# An antibody Fv against a bacterial transcriptional regulator

The binder covered one face of a helix in a transcriptional regulator from Pseudomonadota, along with the loop leading into that helix and a neighbouring turn. This surface mixed prolines and methionines with charged side chains.

Target sequence: MTTRQKDYLQATKTALGANTWDELAEMAGVAPRALKTYRMPEGSGDYRTMPRPMQKVFEMLLAEKKKEG

Starting design: VH: EVQLQQSGAELVKPGASVKLSCKASGYTSKAYYIYWVKQRPGQGPEWIGEIFVVDGTTKFNEKFKSKATLTVDKSSSTAYIQLSSLTSEDSAVYYCSSPVFPGSAFKEVFYWGQGTTLTVSS VL: DVVMTQTPKFLLVSAGDRVTITCKASQSVDRYVAWYQQKPGQSPKLLIYYASNRFTGVPDRFTGSGYGTDFTFTISAVQAEDLAVYFCQQYFSIVPTFGGGTKLEIK

All structures and outcomes here came from computational prediction, not measurement, and real binding may differ. Binder residues are labelled VH or VL and numbered sequentially along each chain, not by an antibody scheme. Residues without a chain label belong to the target.

## Around Lys56 and Arg52

In the first candidate, VH Y33V + F106V + E108N, the predicted interaction with the target was greatly weakened. VH Tyr33, in CDR-H1, had lain against Lys56 and Met60 and hydrogen-bonded to Glu59. In CDR-H3, VH Glu108 had met Pro53 and formed a salt bridge with Lys56, while VH Phe106 only grazed Gly29. The candidate had no reliable docking, and the loss could not be pinned on one mutation.

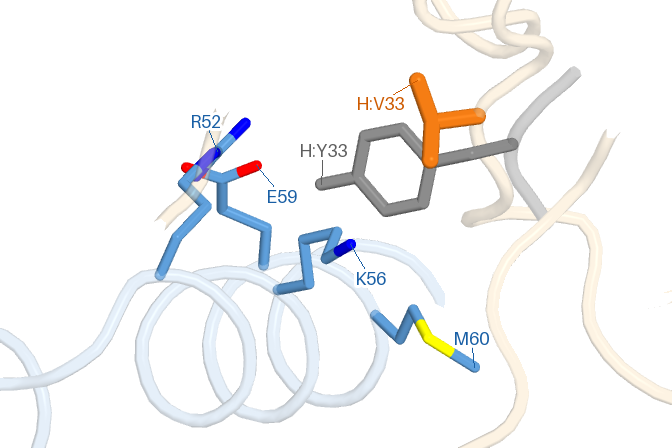
VH Y33V overlaid on the earlier pose, with the old side chain gray, the new one orange, and target Arg52, Lys56, Glu59 and Met60 blue. Dashes in these pictures mark polar contacts in a single prediction; the text counts only contacts that most of the models share.

Relative to the starting design, VL S93T made the modelled interaction neither stronger nor weaker. Serine and threonine alike only brushed Arg52 from CDR-L3, so the extra methyl group had little to act on.

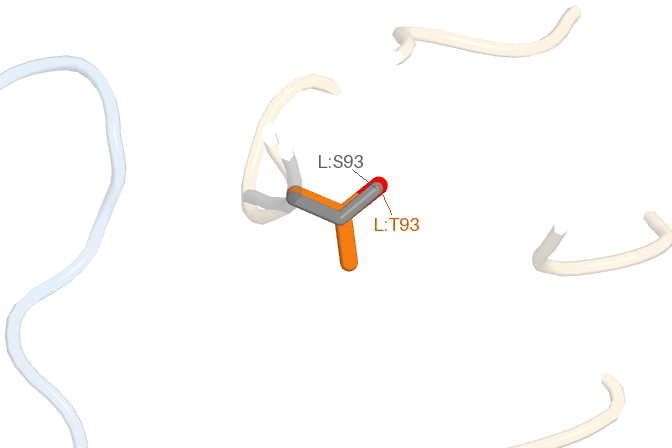
VL S93T, with no target residue near enough to be drawn.

Between VH Y35F and the starting design, the predicted advantage went to the start. Removing this CDR-H1 hydroxyl turned a hydrogen bond to Lys56 into simple packing. VH Glu50 gained a salt bridge to that lysine, but VH Tyr33 lost its bond to Glu59, so the polar network probably suffered overall.

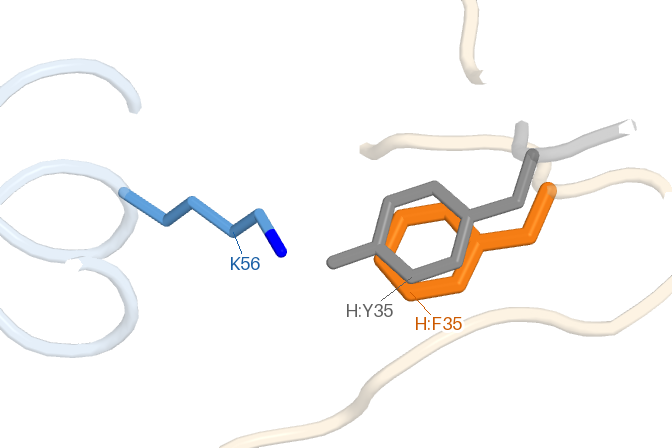
VH Y35F beside target Lys56.

With VH G103H and VL Y32I + I94D together, the computed interaction was preserved. VH His103 in CDR-H3 still only skimmed Gly29, and VL Asp94 in CDR-L3 scarcely reached Arg52 and Gln55. In CDR-L1, VL Ile32 kept Pro51 but let go of Pro53. Lys56 traded its salt bridge from VH Glu108 to VH Glu50 and gained packing from VH Tyr35, while VH Tyr33 lost its hydrogen bond. Gains and losses may have cancelled, and none of these mutations was kept.

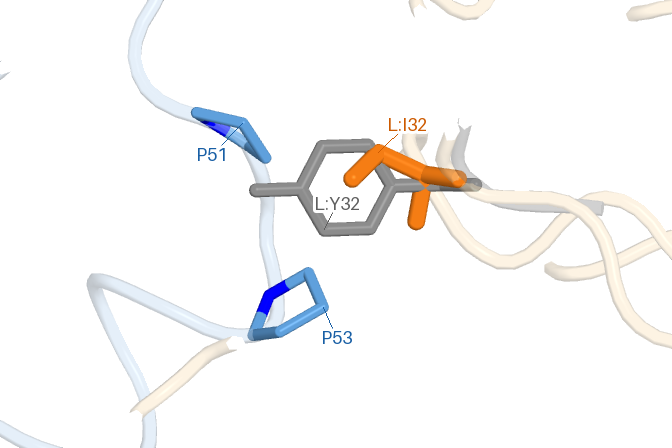
VL Y32I beside target Pro51 and Pro53.

Compared with the starting design, VH Y33R made the predicted interaction far weaker. The tyrosine's contacts with Lys56, Glu59 and Met60 gave way to a complex that could not be placed with confidence. Arginine might have paired with Glu59, but it also brought positive charge close to Arg52 and Lys56, a plausible source of trouble.

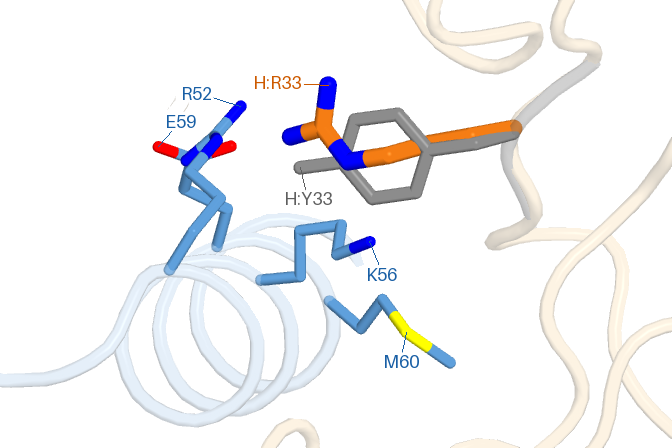
VH Y33R overlaid on the earlier pose, with target Arg52, Lys56, Glu59 and Met60.

## The Gly29 turn and the two prolines

Set against the starting design, VH F106Y had the advantage in predicted binding. Where phenylalanine had hardly reached Gly29, tyrosine settled against Val30 and Met54 and hydrogen-bonded to the backbone of target Ala31. The hydroxyl probably anchored the ring in a useful position. This became the best design so far.

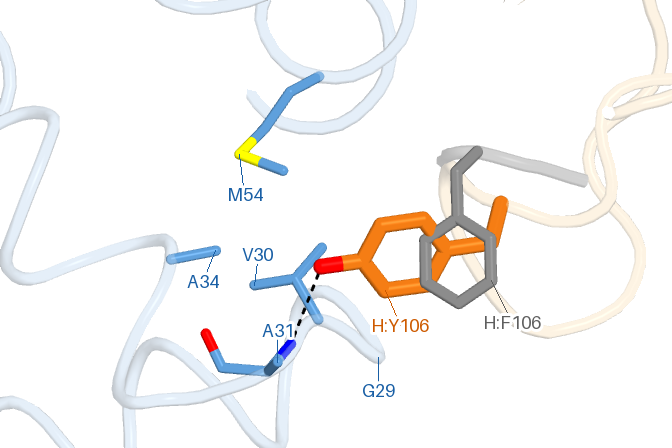
VH F106Y with target Gly29, Val30, Ala31, Ala34 and Met54.

In the VL Y32V candidate, the modelled interaction was weakened. Valine still touched both Pro51 and Pro53, and VH Ser104 even gained a hydrogen bond to the Gly29 backbone, so the contacts did not explain the drop. A small branched side chain may simply cover prolines less well than a flat ring.

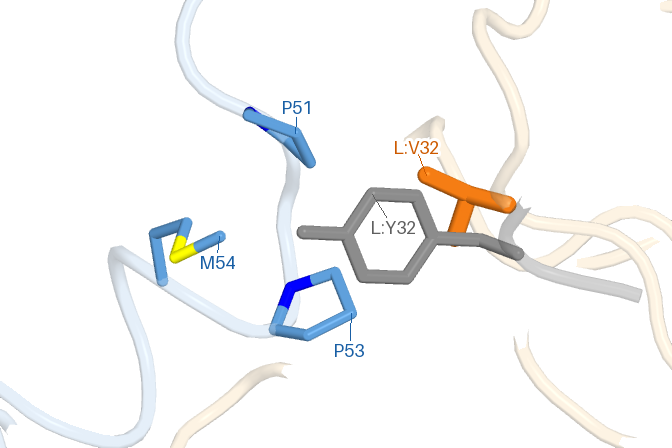
VL Y32V with target Pro51, Pro53 and Met54.

Relative to the best design so far, VH A105W made the expected interaction weaker. The alanine in CDR-H3 had rested on Pro53, Met54 and Val57. Tryptophan kept these, added Val30 and Pro51, and hydrogen-bonded to the Gly29 backbone. However, VH Ser104 came off Gly29, and VH Tyr106 lost both Val30 and its backbone bond. The large indole seemed to gain contacts at its neighbours' expense.

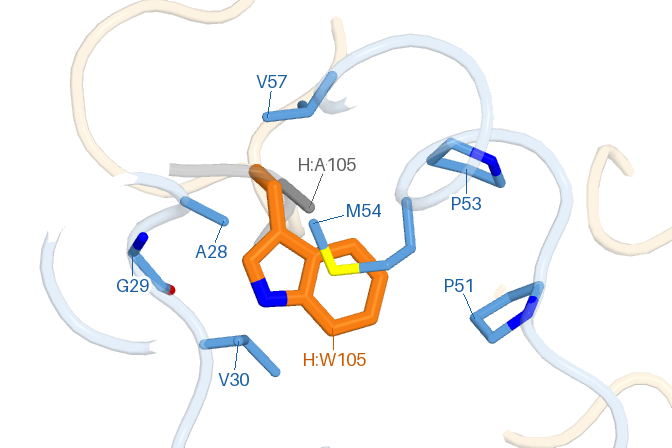
VH A105W with target Gly29, Val30, Pro51, Pro53, Met54 and Val57.

## Along the helix from Arg52 to Ala63

VH E50W + Y106E with VL F92L lost heavily to the best design so far in predicted binding. VH Glu50, in CDR-H2, had formed salt bridges with Arg52 and Lys56, and VH Tyr106 had held the turn. VL Phe92, in CDR-L3, had covered Thr49 and Pro51 while its backbone bonded to that of Arg52. With all of these replaced, no dependable pose emerged, and the individual costs stayed unknown.

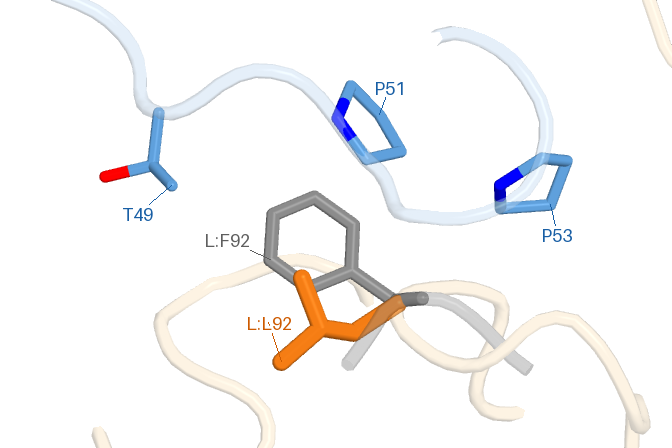
VL F92L with target Thr49, Pro51 and Pro53.

In the VH K59R candidate, the computed interaction was weakened. Both side chains lay against Arg52 from CDR-H2, so the like-charge pairing remained, and VH Ser104 merely swapped packing on Gly29 for a backbone hydrogen bond. The contacts gave no clear cause, though the bulkier guanidinium may have been harder to accommodate.

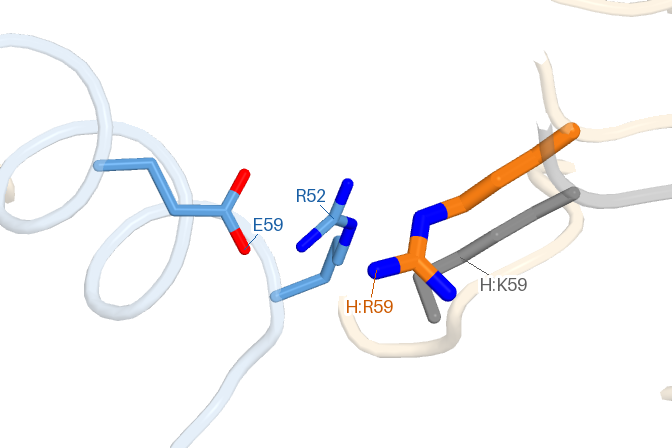
VH K59R with target Arg52 and Glu59.

Compared with the best design so far, VH F52H made the predicted interaction much weaker. This CDR-H2 phenylalanine had lain across Glu59, Met60 and Ala63, and with histidine the docking became uncertain. A smaller, more polar ring was probably a poor match for that largely greasy stretch of helix.

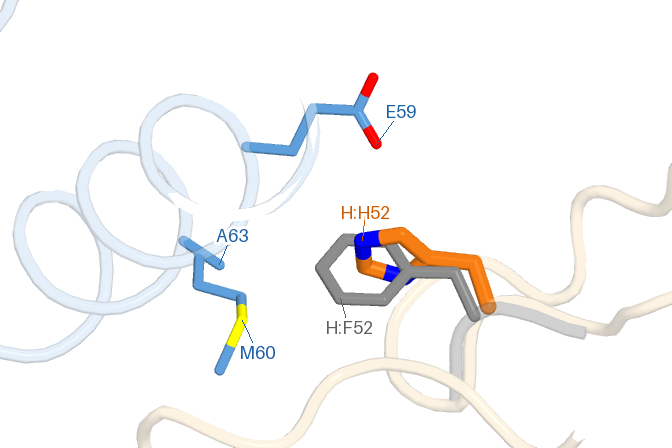
VH F52H overlaid on the earlier pose, with target Glu59, Met60 and Ala63.

Between VH P99F and the best design so far, the modelled advantage stayed with the latter. The CDR-H3 proline had only just reached Lys56, whereas phenylalanine pressed on Lys56 and Met60. VH Ala105 gained a backbone bond to Gly29, but VH Phe101 lost Pro53 and Lys56, and VH Ser104 lost its packing on Gly29. The new ring apparently competed for surface that was already covered.

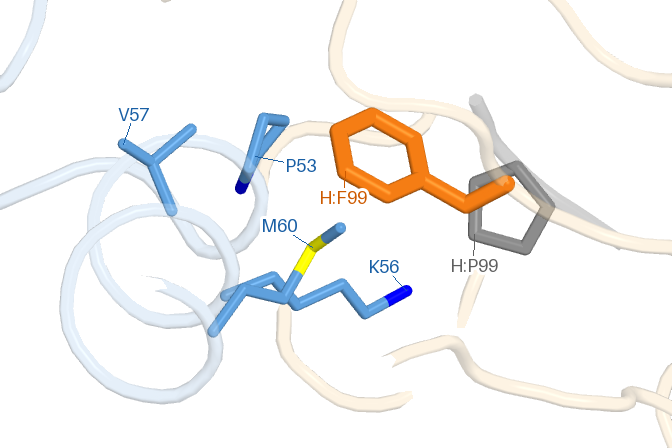
VH P99F with target Pro53, Lys56, Val57 and Met60.

In the VH Y33M candidate, the predicted interaction was preserved. Methionine lay along Lys56, Glu59 and Met60 without the tyrosine's hydrogen bond. Elsewhere, VH Ser104 bonded to the Gly29 backbone, VH Glu50 sat near the like-charged Glu59, and VH Val54 and VH Ala105 slipped off Ala63 and Val57, respectively. Taken with the arginine result, this suggested that uncharged bulk mattered more here than the hydroxyl. Tyrosine was retained.

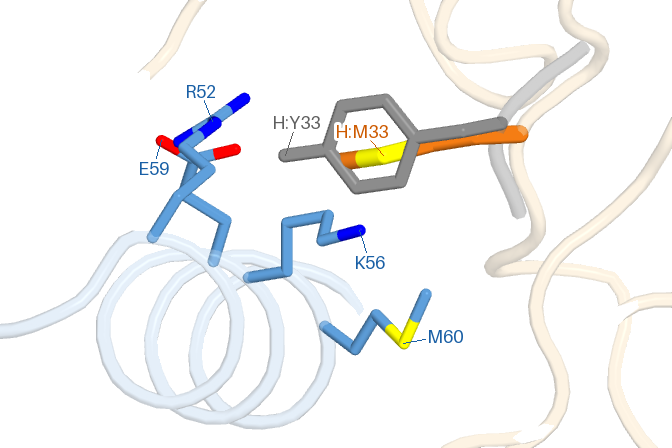
VH Y33M with target Arg52, Lys56, Glu59 and Met60.

## Pro53 and Met54, between CDR-L1 and CDR-H3

Relative to the best design so far, VL Y32F made the computed interaction stronger. Phenylalanine kept Pro51 and Pro53 and also reached Met54. VH Tyr106 gained packing on target Ala31, although VL Phe92 left Thr49. Without its hydroxyl, the ring probably fitted this nonpolar patch more closely. The mutation was carried forward alongside VH F106Y.

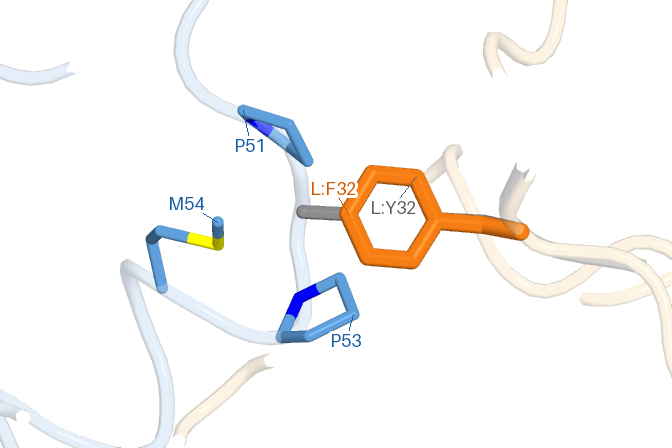
VL Y32F with target Pro51, Pro53 and Met54.

Against that design, VH Y33N + F101V with VL F92I was at a large predicted disadvantage. VH Phe101 had spanned Pro53, Lys56, Val57 and Met60 from CDR-H3, with VH Tyr33 also on the helix and VL Phe92 on Pro51. No trustworthy pose was found. Shrinking all of these aromatics probably removed too much packing, but their shares could not be separated.

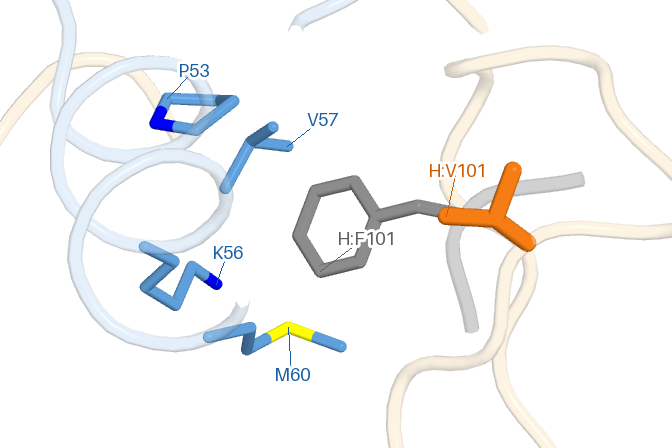
VH F101V overlaid on the earlier pose, with target Pro53, Lys56, Val57 and Met60.

With VH A105P + E108M and VL S93T, the modelled interaction was strengthened. VH Pro105 extended the alanine's contact with Pro53 and Met54 to Gly29, Val30 and Val57, and unlike tryptophan it left VH Tyr106 in place. VH Met108 gave up the salt bridge and lay against Pro53 and Lys56. That lysine paired with VH Glu50 instead, and its hydrogen bond from VH Tyr35 became packing. VL Thr93 remained peripheral and had been neutral alone, so the gain probably came from one or both VH mutations. All three were kept.

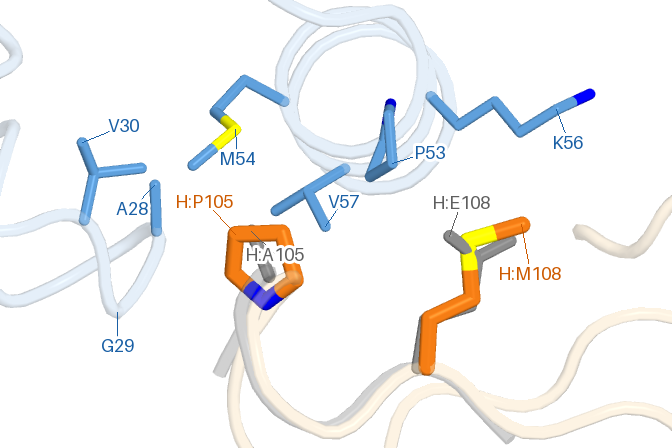
VH A105P + E108M with target Gly29, Val30, Pro53, Met54, Lys56 and Val57.

Compared with the best design so far, VH F101Y + P105E with VL F32L made the predicted interaction far weaker. VH Tyr101 bonded to the Ala28 backbone and kept only Val57 of its former packing. VH Glu105 exchanged the proline's packing for a backbone bond to Gly29, and VL Leu32 lost Met54. VH Tyr106 shifted to Tyr38, Pro51 and Pro53, giving up its bond to target Ala31, while VH Tyr33 lost its bond to Glu59 and VH Ser104 left Gly29. The new hydrogen bonds apparently could not offset the lost nonpolar contact, though no single mutation could be blamed.

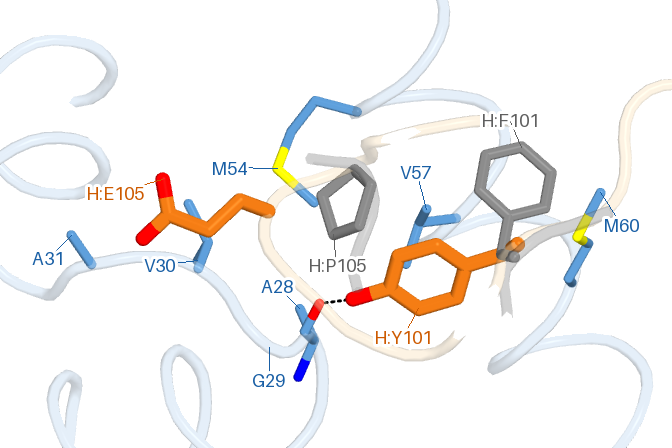
VH F101Y + P105E with target Ala28, Gly29, Val30, Ala31, Met54, Val57 and Met60.

## What this target wants

The best design overall carried VH A105P + F106Y + E108M and VL Y32F + S93T. It had a confidently modelled interface and was predicted to bind far better than the start.

Final design: VH: EVQLQQSGAELVKPGASVKLSCKASGYTSKAYYIYWVKQRPGQGPEWIGEIFVVDGTTKFNEKFKSKATLTVDKSSSTAYIQLSSLTSEDSAVYYCSSPVFPGSPYKMVFYWGQGTTLTVSS VL: DVVMTQTPKFLLVSAGDRVTITCKASQSVDRFVAWYQQKPGQSPKLLIYYASNRFTGVPDRFTGSGYGTDFTFTISAVQAEDLAVYFCQQYFTIVPTFGGGTKLEIK

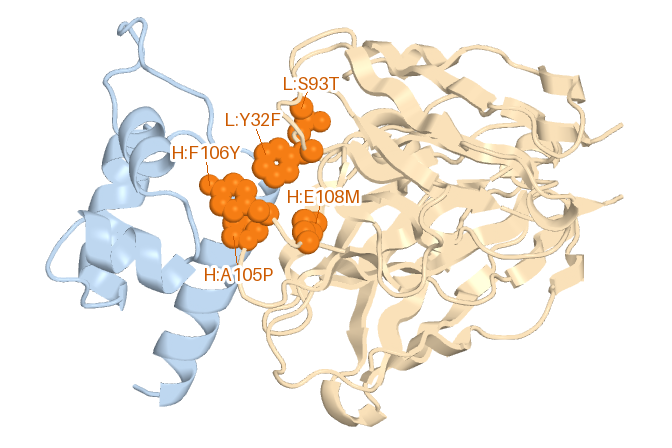
The final complex, with the target pale blue, the binder pale orange, and side chains that differ from the start as orange spheres.

The predictions favored close nonpolar cover from Pro51 to Ala63. VH Phe101 lay at the centre, VH Phe52 covered Met60 and Ala63, and VL Tyr91 and VL Phe92 flanked the prolines. VL 32 did best as phenylalanine and VH 33 as tyrosine or methionine. At the turn, they favored VH Tyr106 bonded to the target backbone, beside a compact VH 105, where proline did well in combination with VH Met108. Among the polar contacts, the favored design kept VH Glu50 facing Arg52 and Lys56, the hydroxyl of VH Tyr35, and a hydrogen bond from VH Ser29 to Glu64.

They disfavored arginine at VH 33 or VH 59, histidine at VH 52, valine at VL 32, and large rings at VH 99 or VH 105, where new contacts came at the cost of existing ones.